Engineer: The surface this minibinder covers is an exposed beta strand and its neighbouring side chains on TrkA, a potassium transporter protein from Micromonosporaceae.

The target, possibly a single domain, reads: MVGVAYAFSTAARQRLGVVQHRDGRRDLVIYDPQEPDSALHTAALTESEARTVAELLGAPVLVDRSVPR

The 77-residue starting binder reads: SLWIRITLSGNTEIVIEREDDGNYTIYFYKRVGGRLQLWRRAPVRAEDLRRALLRLRREVPPEDRPDIDAVLEVLPQ

Structure prediction before any mutation:
Amino acid sequence: MVGVAYAFSTAARQRLGVVQHRDGRRDLVIYDPQEPDSALHTAALTESEARTVAELLGAPVLVDRSVPR
Amino acid sequence: SLWIRITLSGNTEIVIEREDDGNYTIYFYKRVGGRLQLWRRAPVRAEDLRRALLRLRREVPPEDRPDIDAVLEVLPQ
């Protein structure tokens, strides 16, 4: 049982998603454009790794705070 | 566009789609034999989304509420 999944389509027409597990783990997913419920690639991340990815993706922008690592 | 999928007990699935104008549509599905059947679709203004989710939280079984809370924490206040 997965609980919550977020997904969106990028300008490059890729379907990206994040599966949020109740224990704090995150799966970063690239979906198959031909089979929308099927993942082409999945990166299973711990909660700490997910925070690192979020910081890297937002690093040059408006996030001005320290996040424990 | 952003989609949020919440899998609840009772073979229920809720999808929240963010529209191009920034408002939302909430789709309510029931899974029957592996197939999703849409039984409700509700357009929701951006400023009303949090309230709509809080109402949904009250209507679902207690075991489903943490998944709705997770979404509430991701959404803008």

How do they meet?

Analyst: Every structure and binding effect here is computed, and none is measured in a laboratory. The binder's first strand pairs with the target's, with Trp3, Arg5 and Thr7 making backbone hydrogen bonds to target Ala7, Ala5 and Gly3. Its second helix lies over target Val4 and Tyr6 and reaches Arg22. Each candidate is built on and compared with the reference, the best design so far.

Engineer: How do Ser1Gly and Val71Ala together affect recognition of the target?

Analyst: Predicted recognition suffers. In the reference, binder Ser1 only grazes the target, while Val71, on the second helix, rests against target Val4. The candidate cannot be placed reliably. Shortening a hydrophobic contact is a plausible cause, but the edits aren't separated.

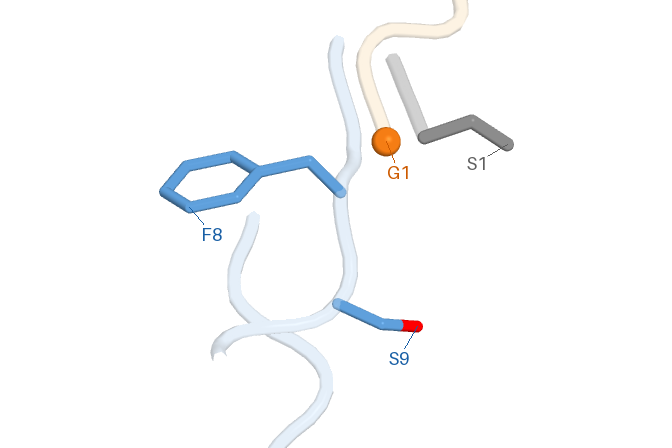
Ser1Gly is overlaid on the reference pose near target Phe8 and Ser9, with the old residue gray, the new orange and the target blue. Each close-up shows one of several predicted models, with close polar atoms joined by dashes; only those that persist from model to model count as bonds in the text.

Engineer: How do Glu63Lys and Asp67Glu look for binding?

Analyst: Poor; modelled binding deteriorates. Both second-helix residues originally engage target Arg22, Glu63 through a backbone hydrogen bond and Asp67 through a salt bridge. Asp67 also sits against target Gly3 and Val4. Lysine might repel the arginine, or glutamate might overreach, but there is no trustworthy pose to check.

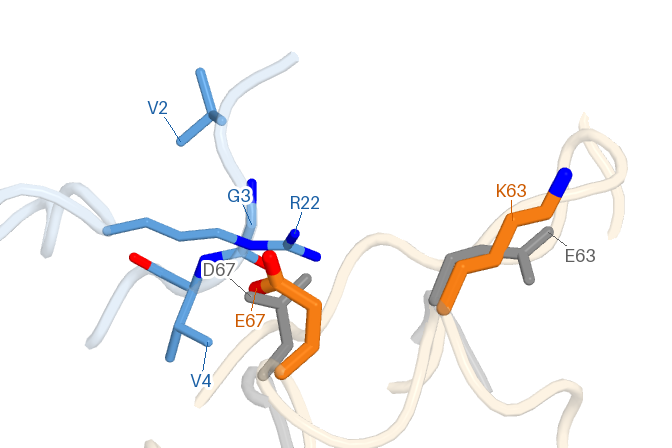
Glu63Lys and Asp67Glu are overlaid on the reference pose beside target Val2, Gly3, Val4 and Arg22.

Engineer: Does Ile6Glu favour or disfavour binding?

Analyst: It is predicted to disfavour binding. Binder Ile6, on the first strand, only brushes target Gly3 and Val4, yet with glutamate the placement becomes uncertain. A charge may be costly in these nonpolar surroundings, or may unsettle the strand.

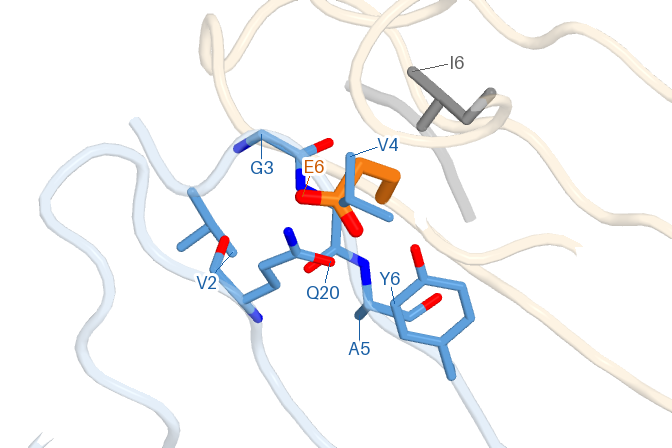
Ile6Glu is overlaid on the reference pose near target Val2 through Tyr6 and Gln20.

Engineer: Rate Glu59Arg as positive, negative or null for affinity.

Analyst: Null, most likely, by prediction. This first-helix position has no lasting target contact with either charge. Binder Thr7 picks up a contact with target Met1, without evident benefit, and the reference stands.

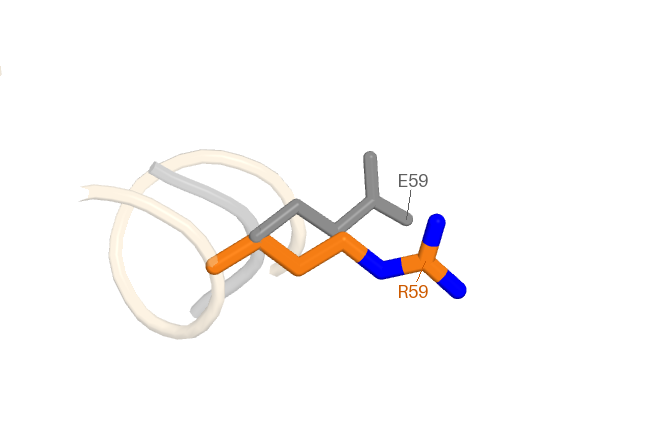
Glu59Arg is shown with no target residue close enough to draw.

Engineer: What does Asp67Leu do to recognition?

Analyst: Computed recognition improves, and this becomes the reference. Leucine gives up the salt bridge to target Arg22 but nestles against that residue, along with Gly3 and Val4. Glycine leaves room, and valine and arginine's stem offer hydrocarbon, so the spot probably suits leucine better than a charge that must shed water.

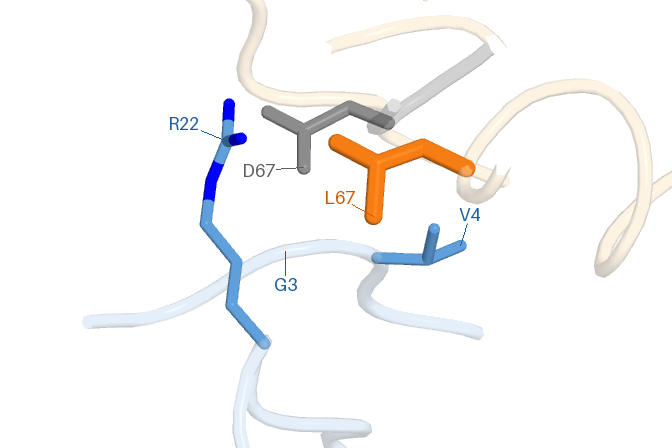
Asp67Leu is shown with target Gly3, Val4 and Arg22.

Engineer: How does Val71Thr look?

Analyst: Very poor; predicted binding deteriorates sharply. Binder Val71 presses on target Val4, whereas threonine only skims Val4 and Tyr6. The two side chains are nearly the same shape, with a hydroxyl replacing a methyl, which suggests that this position needs to be nonpolar.

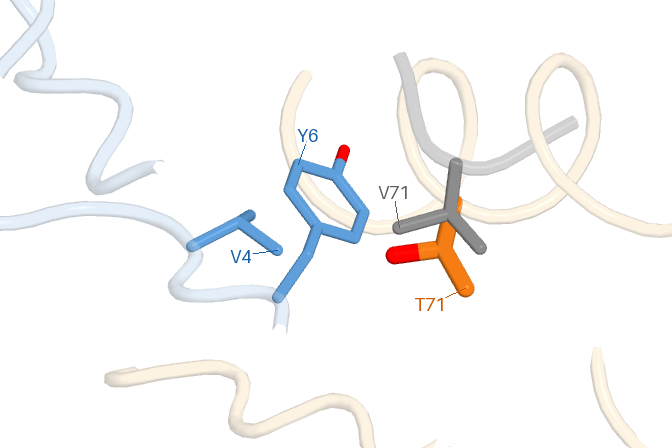
Val71Thr is shown with target Val4 and Tyr6.

Engineer: Comment on whether Ile4Met with Ala70Phe favours or disfavours binding.

Analyst: The pair strongly disfavours modelled binding. Binder Ile4, on the first strand, lies against target Tyr6, and Ala70, on the second helix, lightly touches target Tyr6 and Gln20. No dependable pose emerges after the edits. Phenylalanine may crowd the interface, or flexible methionine may fit the ring less well.

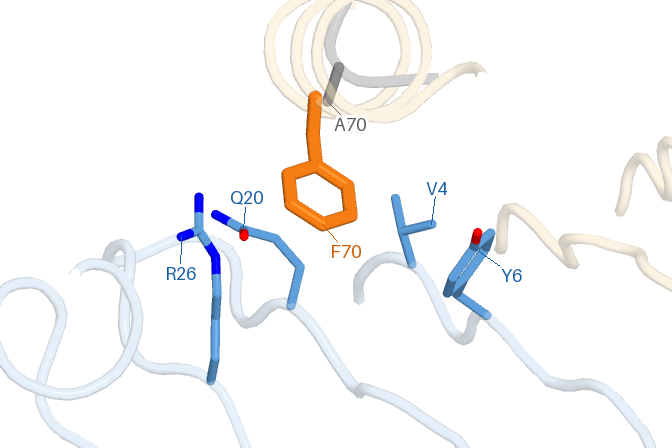
Ala70Phe is shown with target Val4, Tyr6, Gln20 and Arg26.

Engineer: Are Ser1Asp and Trp3Glu together positive, negative or null?

Analyst: Most likely positive for predicted affinity, and both join the reference. Binder residue 1 keeps a backbone hydrogen bond to target Arg15, and residue 3 keeps its strand pairing with target Ala7, though tryptophan's packing there goes. No new contact explains the gain. Negative charge near target Arg15 may help, but neither edit can be credited alone.

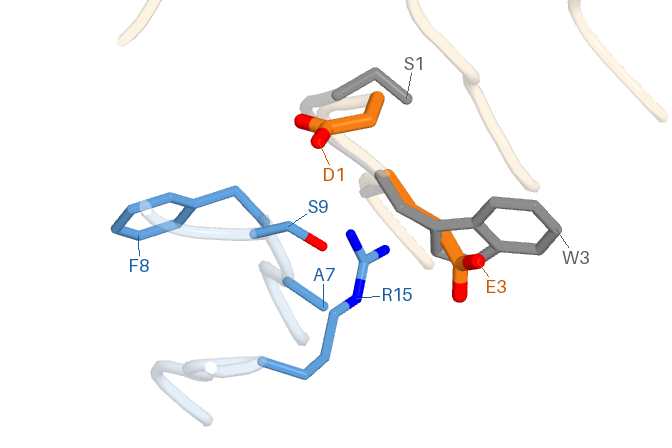
Ser1Asp and Trp3Glu are shown with target Ala7, Phe8, Ser9 and Arg15.

Engineer: Help me understand the effect of Leu67Tyr on recognition.

Analyst: Recognition is expected to suffer. Tyrosine covers target Gly3, Val4 and Arg22 as leucine does, but binder Glu63 loses its backbone hydrogen bond to that arginine. The larger ring may disturb the fit around it.

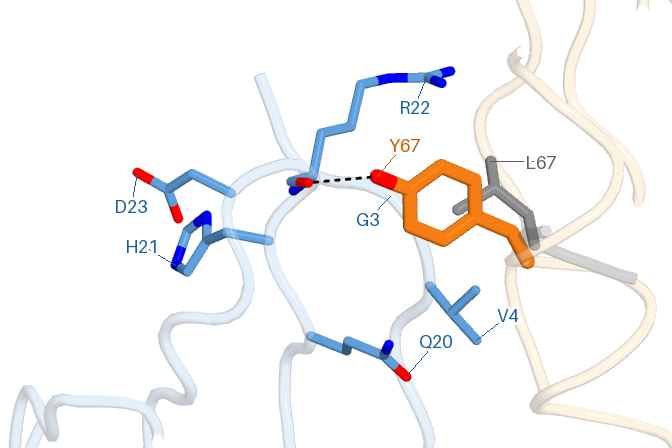
Leu67Tyr is shown with target Gly3, Val4 and Gln20 through Asp23.

Engineer: How do Thr7Val and Ala70Ser look for binding?

Analyst: Promising: predicted binding improves, and both are carried forward. Binder Val7 keeps the backbone hydrogen bonds to target Gly3 and Arg22 and adds nonpolar contact with target Val2. Binder Ser70 hydrogen bonds to target Gln20, which alanine hardly reaches. Binder Glu3 also gains a salt bridge to target Arg15. Either edit could be responsible, or both.

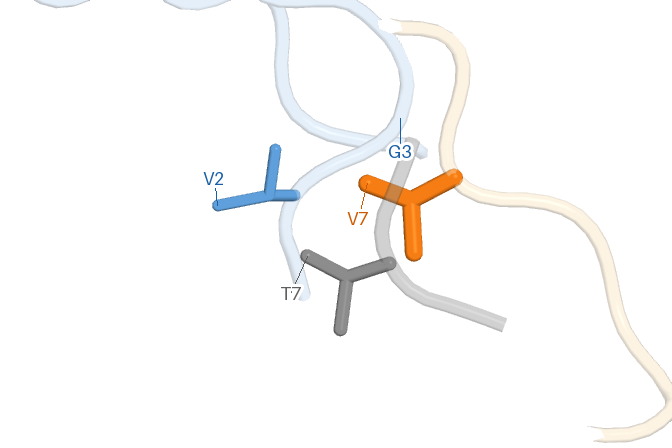
Thr7Val is shown with target Val2 and Gly3.

Engineer: Do Leu8Gln and Gln77Glu favour or disfavour binding?

Analyst: They disfavour computed binding. Binder residue 8, on the first strand, trades a faint contact with target Arg22 for one with Val2, and terminal residue 77 stops brushing target Arg69. Elsewhere, binder Glu3 loses its salt bridge, and Val7 and Leu67 lose their hold on target Arg22, although Val7 gains target Met1. The harm may therefore be indirect.

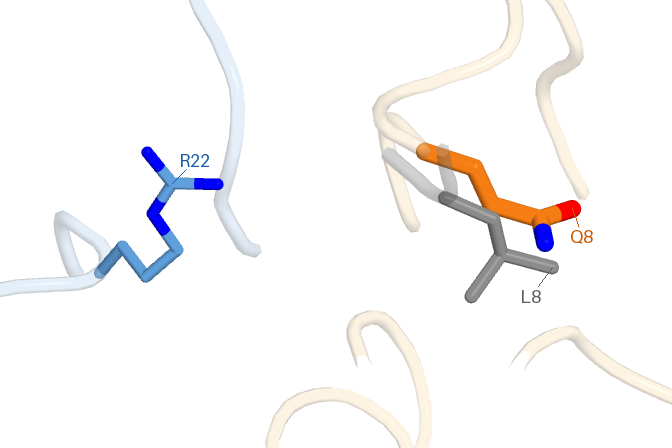
Leu8Gln is shown with target Arg22.

Engineer: Rate Val7Leu with Leu67Tyr for affinity.

Analyst: Strongly negative, the predictions suggest. Binder Leu7 keeps its strand pairing but shifts from target Val2 to Met1 and loses the backbone bond to Arg22. Binder Tyr67 adds a hydrogen bond to that arginine, yet the salt bridges from binder Glu3 to target Arg15 and binder Asp64 to target Arg22 disappear. Tyrosine is already unfavourable alone, and extra bulk at position 7 may compound it.

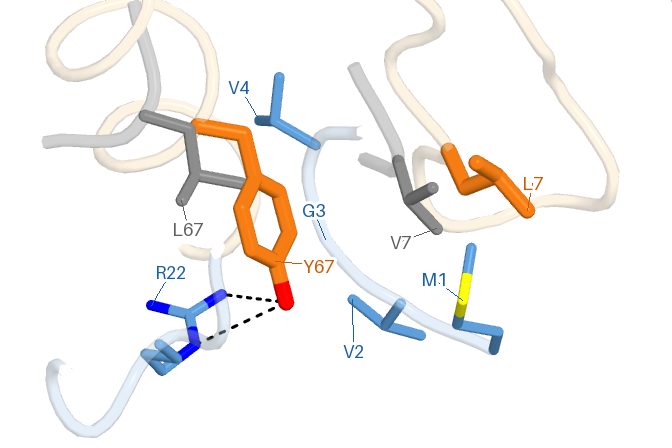
Val7Leu and Leu67Tyr are shown with target Met1 through Val4 and Arg22.

Engineer: What happens to recognition with Gly10Pro and Leu72Ile?

Analyst: Modelled recognition looks essentially the same, so neither is kept. Binder position 10, in a loop, and position 72, on the second helix, make no consistent target contact before or after.

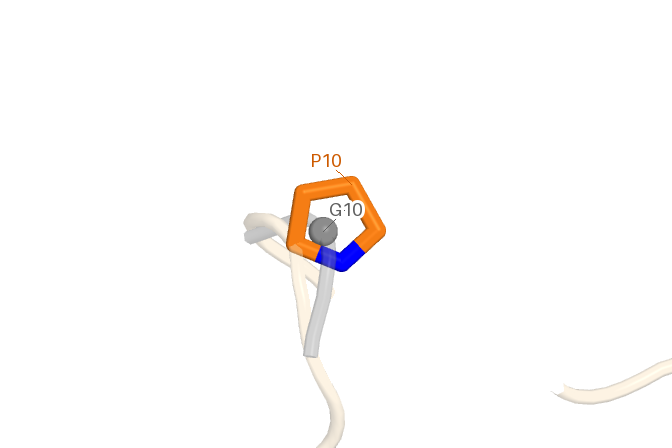
Gly10Pro is shown with no target residue within drawing range.

Engineer: How do Glu19Gln and Gly33Arg look?

Analyst: Unremarkable, with predicted binding unchanged and the reference retained. They sit on the binder's second strand and in a loop, and neither old nor new residues engage the target, which probably explains why the charge shift matters little.

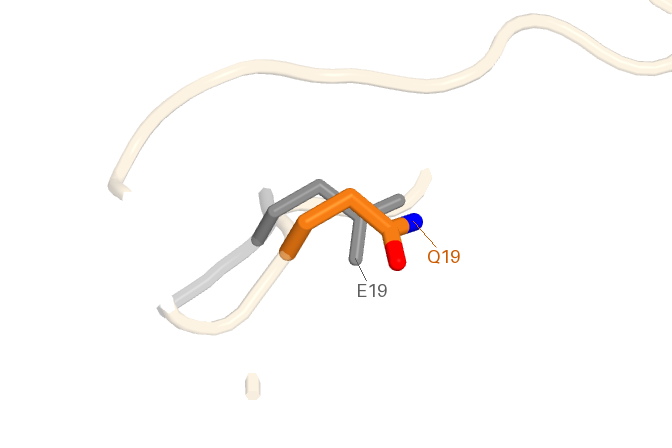
Glu19Gln is shown without any nearby target residue.

Engineer: Does Trp39Gln favour or disfavour binding?

Analyst: It is predicted to do neither, and isn't adopted. On the binder's fourth strand, neither the large ring nor the amide holds a contact with the target.

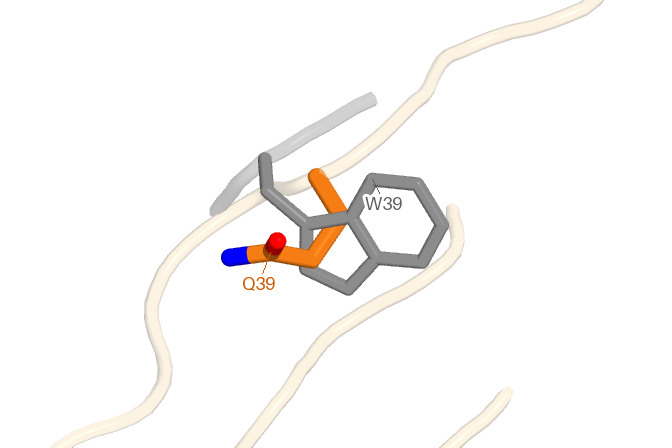
Trp39Gln is shown with the target too distant to draw.

Engineer: How would you rate Glu3Arg with Lys30Arg?

Analyst: Most likely null for computed affinity, so the reference stays. Binder Arg3 keeps the backbone pairing with target Ala7 and forms a salt bridge to target Asp37 in place of glutamate's to Arg15. One ion pair may substitute for the other. Binder residue 30, on the third strand, stays out of the interface.

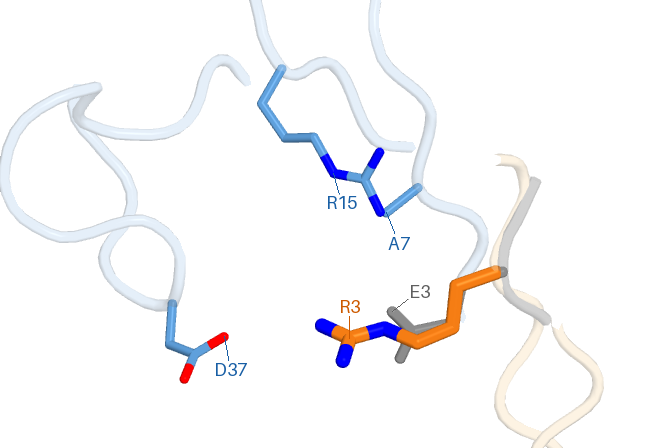
Glu3Arg is shown with target Ala7, Arg15 and Asp37.

Engineer: And how does Glu3Arg with Asp64Asn affect recognition?

Analyst: Predicted recognition suffers. Binder Arg3 swaps partners as before, but neutral Asn64, on the second helix, only grazes target Arg22, where aspartate forms a salt bridge. Binder Val7 also loses its bond to that arginine, while binder Ile6 and Val7 gain contact with target Val4 and Met1. Since Glu3Arg is tolerated in the previous candidate, Asp64Asn is the likelier cause.

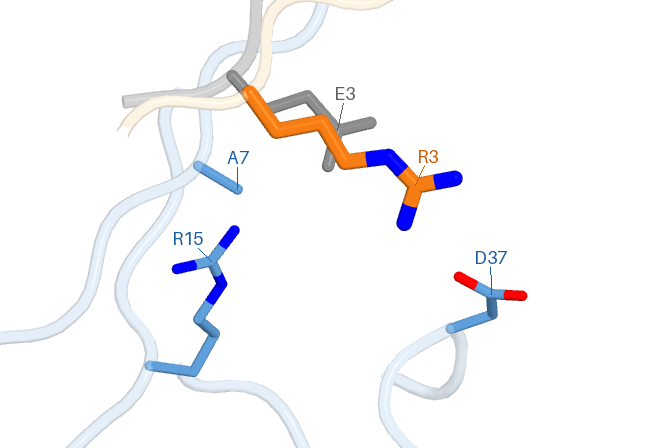
Glu3Arg is shown in this candidate beside target Ala7, Arg15 and Asp37.

Engineer: How do Ile4Trp and Gln77Trp look for binding?

Analyst: Very poor; modelled binding falls steeply. In the reference, binder Ile4 leans on target Tyr6 and Gln77 scarcely meets target Arg69. The candidate has no reliable placement. Tryptophan may be too bulky at position 4, though the terminal edit could contribute.

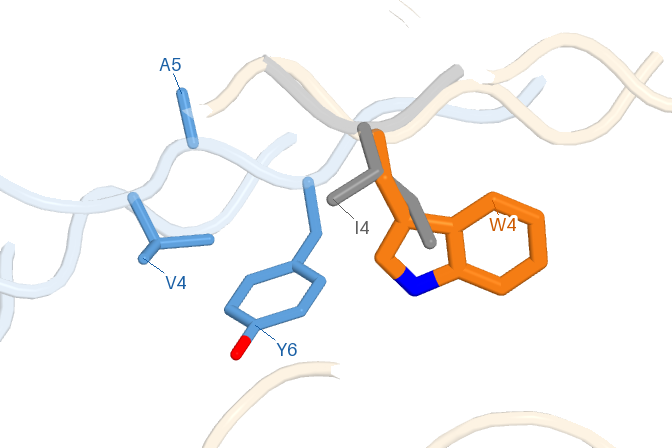
Ile4Trp is shown with target Val4, Ala5 and Tyr6.

Engineer: Comment on whether Leu67Ala with Val74Leu favours or disfavours binding.

Analyst: It disfavours predicted binding. Binder Ala67 hardly reaches target Gly3 and Val4 and loses leucine's contact with Arg22. Binder residue 74, further along the helix, meets target Tyr6 either way. An underfilled position 67 is the likelier explanation, though this pair doesn't isolate it.

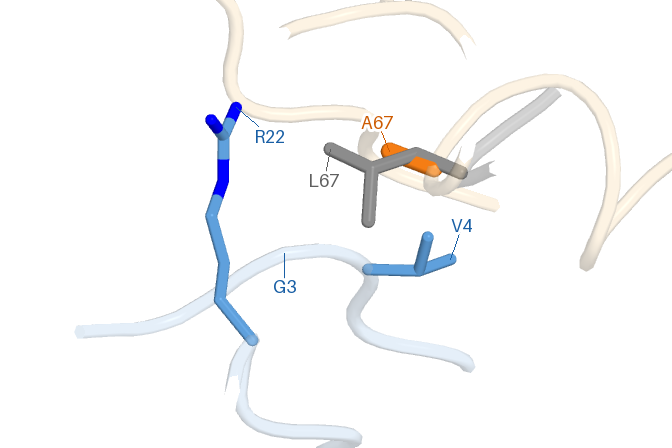
Leu67Ala is shown with target Gly3, Val4 and Arg22.

Engineer: Which design comes out best overall?

Analyst: The one carrying Ser1Asp, Trp3Glu, Thr7Val, Asp67Leu and Ala70Ser. Its predicted binding is far better than the starting design's, and its interface is modelled with confidence.

It reads: DLEIRIVLSGNTEIVIEREDDGNYTIYFYKRVGGRLQLWRRAPVRAEDLRRALLRLRREVPPEDRPLIDSVLEVLPQ

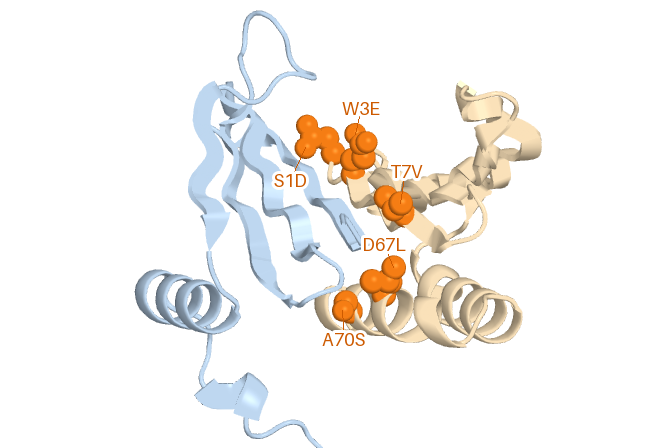
The whole final complex is shown with the target pale blue, the binder pale orange and side chains that differ from the start as orange spheres.

Engineer: What does this target want from a binder?

Analyst: The predictions favour a strand paired through the backbone of binder positions 3, 5 and 7, supported by moderately sized nonpolar side chains. Binder Val7 meets target Val2, binder Leu67 and Val71 cover target Val4, and binder Ile4 and Val74 lie against target Tyr6. The evidence is clearest for Leu67 and Val71, where single edits isolate the effect.

Around that core, they favour polar partners: binder Asp64 for target Arg22, a small hydrogen-bonding Ser70 for target Gln20, and an acidic start to the chain near target Arg15, although position 3 appears to accept either charge. These preferences rest on paired edits and are less certain.

They argue against glutamate at binder position 6, threonine at 71 and tyrosine at 67. More tentatively, they discourage shrinking 67 or 71, neutralising 64, making 8 polar, or adding much bulk at 4, 7 or 70. Edits away from the interface leave predicted binding about where it is.